# Mutations in an antibody Fv directed at an SCP2 domain-containing protein

The target is an SCP2 domain-containing protein from Gammaproteobacteria.

Target sequence: MDLDELNAYLARLHGLATVEKINVPTEQASGSLKIKFNGDIGTRDNGEIEVEFLDVDSLSLAFSLVGPIKIVIANELVSSYLNENYLETNFNFYQLIDDVGVKWWIYAKNFRAKKLPAFYK

Starting Fv, numbered sequentially along each chain: VH: QVQLLESGGGLVQPGGSLRLSCAASGFISELDYDSWVRQAPGKGLEWVSGIKVAGLRTYYADSVKGRFTISRDNSKNTLYLQMNSLRAEDTAVYYCARDSWDPETKKESDYWGQGTLVTVSS VL: QSVLTQPPSASGTPGQRVTISCSGSSSNFGDSYFSWYQQLPGTAPKLLIYKNNKRPSGVPDRFSGSKSGTSASLAISGLQSEDEADYYCSARDKSTQLEVFGGGTKLTVL

This is the structural model for those sequences.
């Protein structure tokens, strides 16, 4: 799933985003961040989607993130947040944006996304 | 203000091991980059190894790769260099250094310890 | 391995301007930021210039840096006796992420 396709799904999810897992980096293994984006319970809208950022170098997370969310690659802004001298090759500066502004950013190699089945219970 | 203090240097025989420590005072930032730089007697500076605080990503000079291991204990704000299979050419003063960058002012500051001498000799 | 080459020595008299060159051996330095360090006798190195031409707080403006392609230059104007030291350039090879120091330049103030 590419970013445009992911954002089309995220545009319909109005619930609270939850951090499902953070893998802390070690000398032998990269870090990762797994986020679950939720729809409103009680609407017929849509299952949940899980997004995992891979090889996470650095991040900043607000206390809460409420949908709908758009994820953008904002590499032109990275020097406002990180030292350009220590950037990694083939990494992206991701911003997660709600209707107020940028709430979370993640500097990572890539992401993968997985649709979760809708729970109507 | 950041201050760095190395320890663990000394005399060791070829093939031996030492562990260097660099205790830091002050705050640590995920934007910091810590390194070991050595200077053989009467010679220039040689970068040995570095670690990004973010992601704990490590880098090694070819001359030490496979023999030296850089690590951090962030809870103690301490940088380490485990040196194995030491050789005479590893004889040097070892400095720890921190490159700190402030995203608000966009200014860089460096901090260096005083150095610790490692002598590898029979 | 990428190499930074500096002249082994430089000299000047008080009040003069001296430049120290740093030549990169690899095109990989074309996008690198250069730093300059001063090392006074018996002391740890001190950062003079970062990101090619910027000074940390507390470094006098008579120290300046520049970059052209894979090469860098440190200029010291209004030379003073306390500027007698060893000077090192440094850059990060962007393709390998390894740091490289130049061989150093011993500056003598005559």

All structures and binding effects described here are computational predictions, not measurements.

## Heavy Y33H, heavy A54S and light L98V

In the starting design, heavy Tyr33 (CDR-H1) packs against target Tyr86, heavy Ala54 (CDR-H2) rests on target Asp57, and light Leu98 (CDR-L3) makes no lasting contact. With all three mutated, binding probably improves, and this becomes the best design so far.

His33 keeps the ring contact with Tyr86, while Ser54 adds a hydrogen bond to the Asp57 backbone that alanine's methyl group cannot make. Val98 stays off the target. The new bond may help, but no single mutation can be credited.

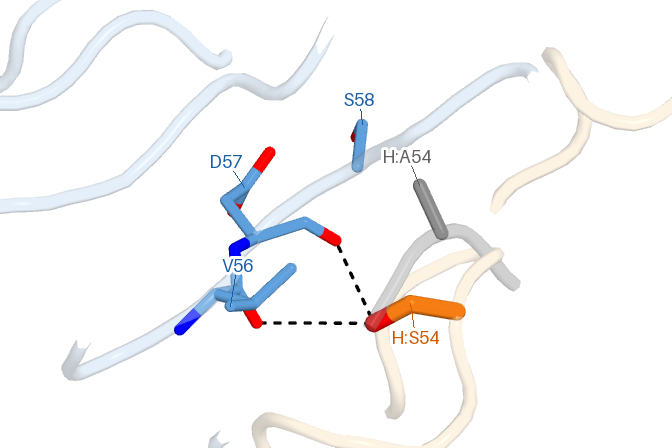
Heavy A54S beside target Val56, Asp57 and Ser58, with the old side chain gray, the new one orange and target residues blue. In every panel, a dashed line is a polar contact in that particular model; the discussion ignores those that don't recur across predictions.

## Heavy L31K and R57N

Heavy Leu31 (CDR-H1) grazes target Tyr81 and Leu82. Heavy Arg57 (CDR-H2) lies against target Val56, Asp57 and Phe91 and forms a salt bridge with Glu88. For this pair of mutations, predicted binding is much lower than for the best design so far.

No reliable pose emerges. Asparagine lacks arginine's reach and charge, a plausible cause, although Lys31 may contribute.

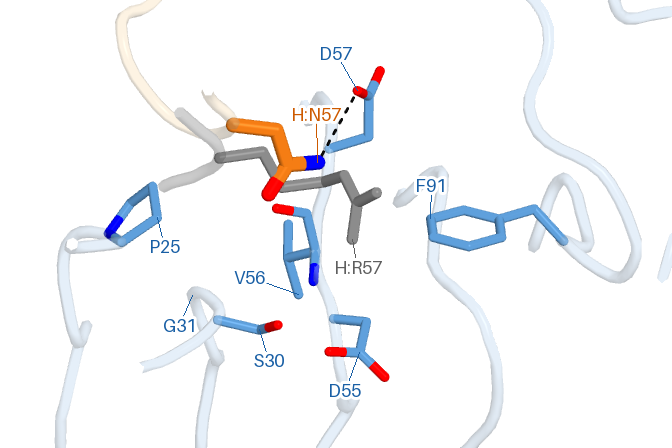
Heavy R57N with nearby target residues, including Val56, Asp57 and Phe91.

## Heavy K52G

Heavy Lys52 (CDR-H2) packs against target Asp57 and pairs with its carboxylate. Binding after K52G is predicted to be far weaker.

The complex cannot be modelled with confidence. Glycine removes both charge and packing, and may also loosen the loop.

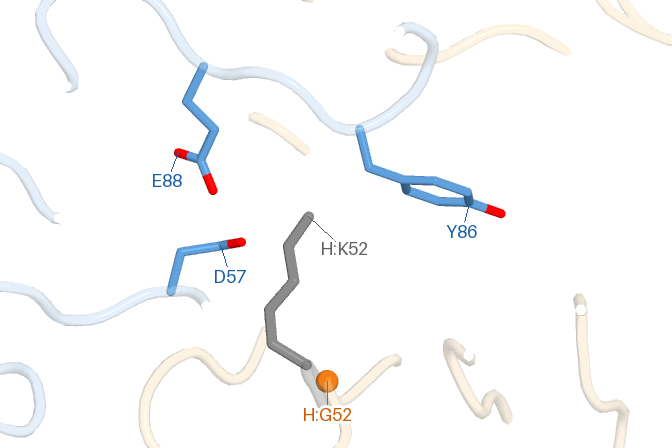
Heavy K52G laid onto the earlier pose, with target Asp57, Tyr86 and Glu88.

## Heavy E30I and S54H

Heavy Glu30 (CDR-H1) brushes target Leu59 and Ser60, and heavy Ser54 bonds to the Asp57 backbone. The double mutant is thought to be less able to bind than the best design so far.

Ile30 finds no stable partner. His54 hydrogen-bonds to Asp57 and packs on target Ser58, but heavy Leu56 loses target Val56. The larger ring may displace the loop, though its effect cannot be separated from that of Ile30.

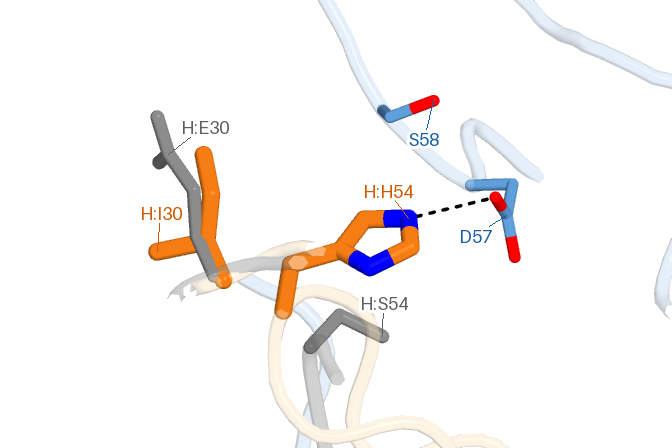
Heavy S54H and E30I, with the old binder laid onto the new pose and target Asp57 and Ser58 drawn.

## Heavy H33Y and S54A

These mutations restore two starting residues, replacing heavy His33 on target Tyr86 and heavy Ser54 at the Asp57 backbone. Relative to the best design so far, they weaken the predicted association.

Tyr33 still meets Tyr86, but Ala54 only skims Asp57 and Ser58, and heavy Lys52 and Arg57 no longer pack on Asp57. Since light Val98 remains, the earlier gain probably owes something to His33, Ser54 or both.

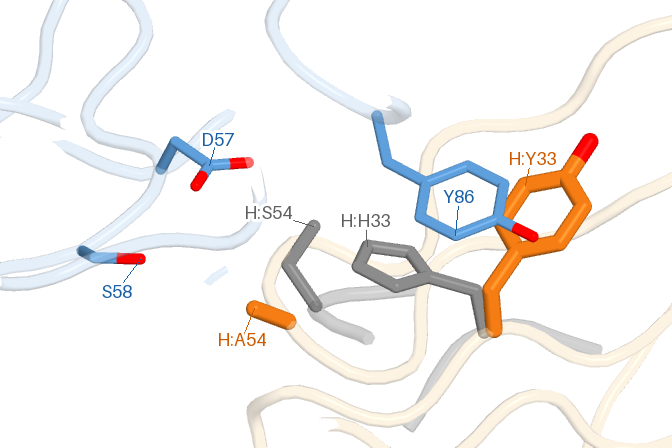
Heavy S54A and H33Y, with the old binder laid onto the new pose and target Asp57, Ser58 and Tyr86 drawn.

## Heavy R57W

Here heavy Arg57, which packs on target Val56, Asp57 and Phe91 and bridges to Glu88, changes alone. For the R57W variant, binding probably deteriorates sharply.

No dependable pose is found. Tryptophan offers ample packing surface, but this acidic patch seems to need a flexible, positively charged side chain.

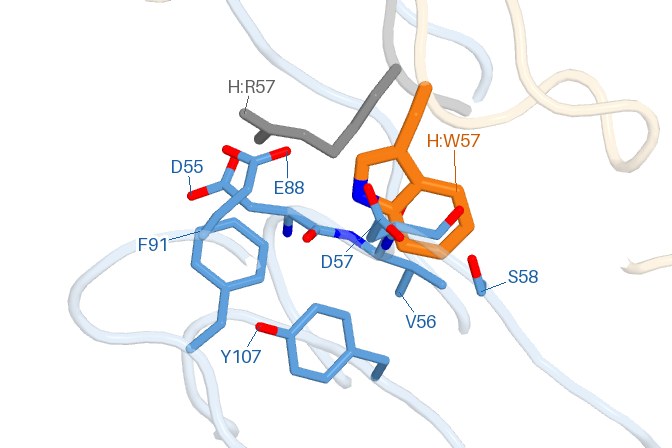
Heavy R57W laid onto the earlier pose, among target residues including Asp57, Glu88 and Phe91.

## Heavy R57E, W101V and E108R

Heavy Arg57 pairs with target Glu88. In CDR-H3, heavy Trp101 covers target Leu82 and Asn83, and heavy Glu108 hydrogen-bonds to Asn83. For the triple mutant, computed binding is far lower than for the best design so far.

The pose is uncertain. Glu57 would face like charges, valine would cover less surface, and Arg108 could disrupt the bond to Asn83; their shares of the loss are unknown.

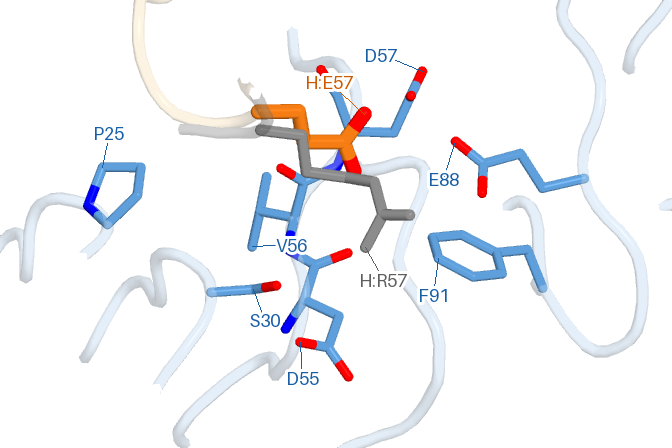
Heavy R57E laid onto the earlier pose, near target residues including Asp55, Asp57 and Glu88.

## Heavy W101T and light E99I

Heavy Trp101 rests on target Leu82 and Asn83, whereas light Glu99 (CDR-L3) has no persistent target contact. Binding after both mutations is expected to be much weaker.

The model offers no trustworthy pose. Threonine cannot supply the broad face of an indole ring, but the light-chain mutation may also matter.

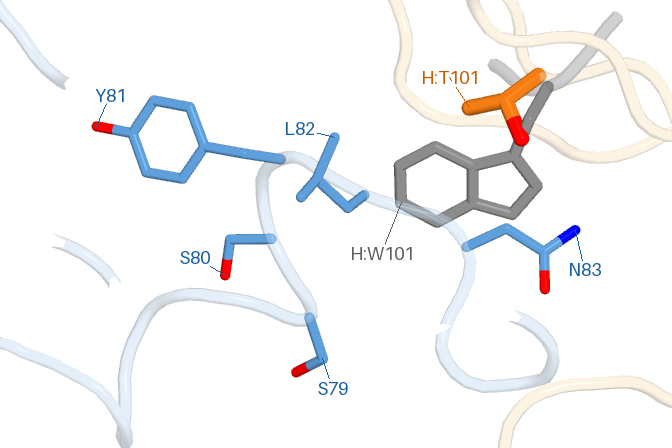
Heavy W101T beside target Ser79 to Asn83.

## Heavy S54G

This mutation removes the heavy Ser54 side chain, which bonds to the backbone of target Asp57. The S54G variant is thought to leave the antibody less able to bind.

Its placement is uncertain. Glycine lacks the hydroxyl and adds flexibility. Together with the alanine and histidine designs, this suggests a preference for a small hydrogen-bonding residue.

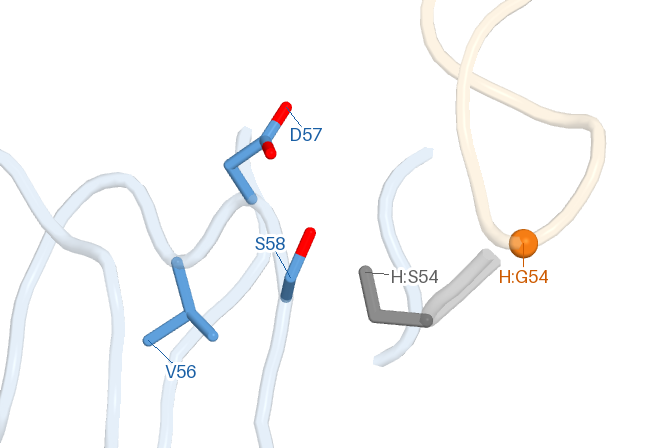
Heavy S54G beside target Val56, Asp57 and Ser58.

## Light E99A

Light Glu99, without a steady partner on the target, now changes alone. Relative to the best design so far, E99A weakens the modelled association.

Ala99 also makes no lasting contact, yet heavy Ser54 loses its bond to the target Asp57 backbone and heavy Leu56 leaves target Val56. The contacts do not explain this distant effect.

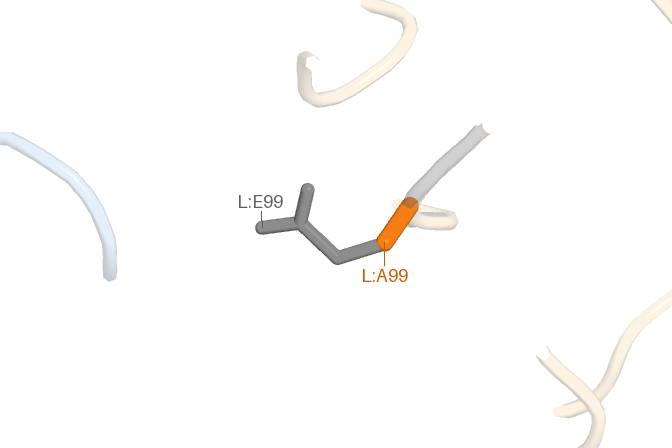
Light E99A, with the old binder laid onto the new pose and no target residue close enough to draw.

## Heavy W101S

Serine replaces heavy Trp101, which packs against target Leu82 and Asn83. For this variant, binding probably deteriorates.

Ser101 only just reaches Asn83 and no longer covers Leu82. This single mutation supports the inference that the target loop favors a large side chain here.

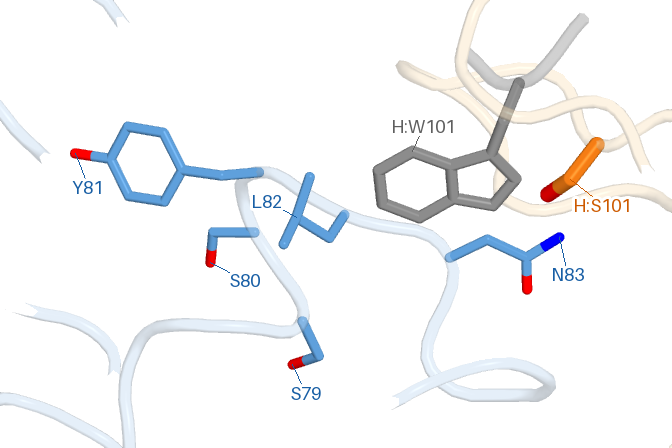
Heavy W101S beside target Ser79 to Asn83.

## Heavy V53A and light Y33F

Heavy Val53 (CDR-H2) has no regular target contact. Light Tyr33 (CDR-L1) packs on target Glu84 and Asn85 and hydrogen-bonds to Glu84. For these two mutations, predicted binding is higher, and the design becomes the best so far.

Phe33 retains the packing without the hydrogen bond, suggesting that the hydroxyl is dispensable. Ala53 lightly touches target Asp57, and heavy Leu31 now reaches target Trp105. Either mutation could be responsible.

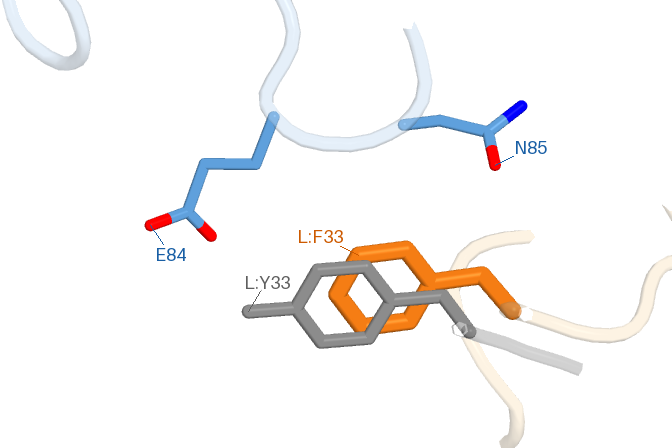
Light Y33F beside target Glu84 and Asn85.

## Heavy S54Y, heavy L56R and light F33I

Heavy Ser54 now bonds to the backbone of target Val56 and Asp57. Heavy Leu56 (CDR-H2) packs on target Ile22, Gly31 and Val56, with a backbone hydrogen bond to Gly31. Light Phe33 covers target Glu84 and Asn85. Binding after the three mutations is predicted to be weaker than for the new best design.

The pose shifts. Tyr54 has no stable contact, Ile33 keeps only Glu84, and Arg56 trades its former partners for target Pro25 and a salt bridge with Asp57. That charge pair apparently cannot offset the combined losses.

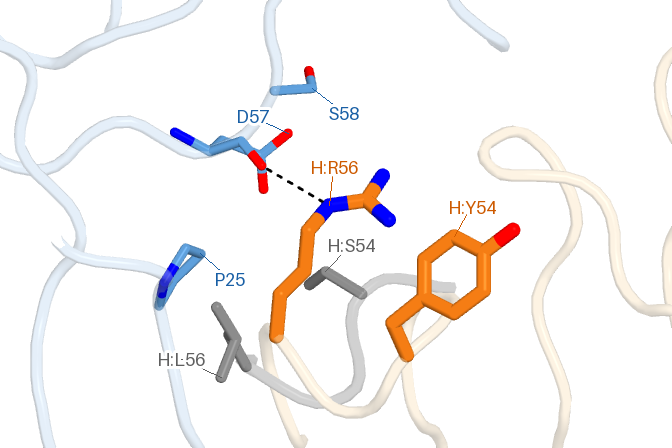
Heavy L56R and S54Y, with the old binder laid onto the new pose and target Pro25, Asp57 and Ser58 drawn.

## Heavy L31N

In the best design so far, heavy Leu31 packs against target Trp105. The L31N variant is thought to be better able to bind, and it is carried forward.

Asn31 hydrogen-bonds to the backbone of target Tyr81 and packs on Leu82. Heavy Glu30 takes over the Trp105 contact, and heavy Trp101 gains Tyr81. The amide probably satisfies a backbone group to which leucine cannot bond.

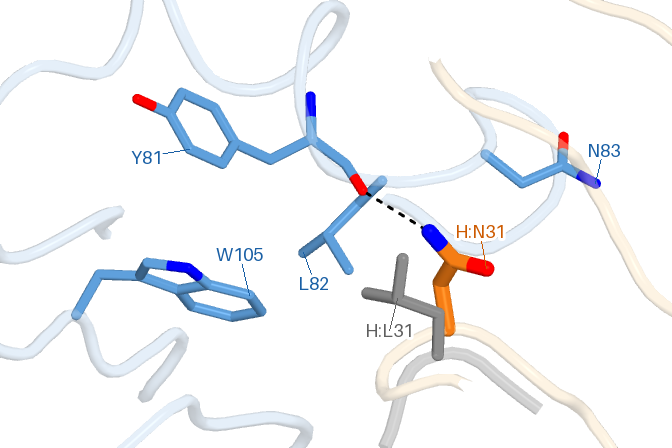
Heavy L31N with target Tyr81, Leu82, Asn83 and Trp105.

## The resulting design and the target's preferences

The best design overall carries heavy L31N, Y33H, V53A and A54S with light Y33F and L98V. It is predicted to bind far better than the starting Fv, through a confidently modelled interface.

Final sequence: VH: QVQLLESGGGLVQPGGSLRLSCAASGFISENDHDSWVRQAPGKGLEWVSGIKASGLRTYYADSVKGRFTISRDNSKNTLYLQMNSLRAEDTAVYYCARDSWDPETKKESDYWGQGTLVTVSS VL: QSVLTQPPSASGTPGQRVTISCSGSSSNFGDSFFSWYQQLPGTAPKLLIYKNNKRPSGVPDRFSGSKSGTSASLAISGLQSEDEADYYCSARDKSTQVEVFGGGTKLTVL

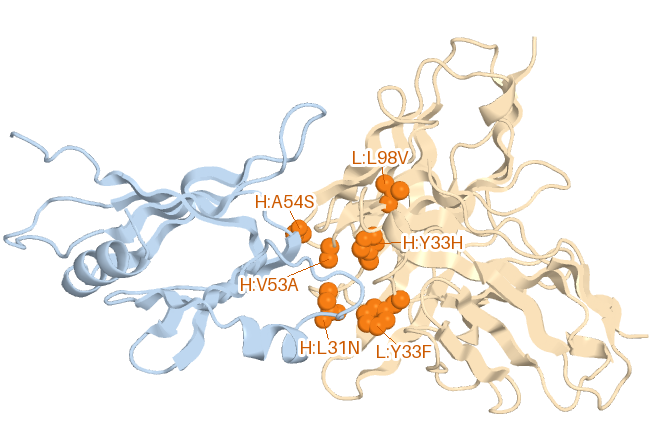
The final complex, with the target pale blue, the binder pale orange and side chains that differ from the start as orange spheres.

The predictions favor long, positive side chains at heavy 52 and 57, facing the acidic patch of target Asp57 and Glu88. Between them, they favor a small hydrogen-bonding serine at heavy 54 and, less certainly, leucine at heavy 56 against target Ile22 and Val56.

Along target Tyr81 to Tyr86, they favor an amide at heavy 31 and a large aromatic residue at heavy 101. Rings at heavy 33 and light 33 also appear suitable, although neither position was tested alone.

The mutations to avoid, on these predictions, are those that remove either positive charge, shrink heavy Trp101, or make heavy 54 bulky or strip its hydroxyl. Light Glu99 is also best retained, even though it makes no steady contact with the target.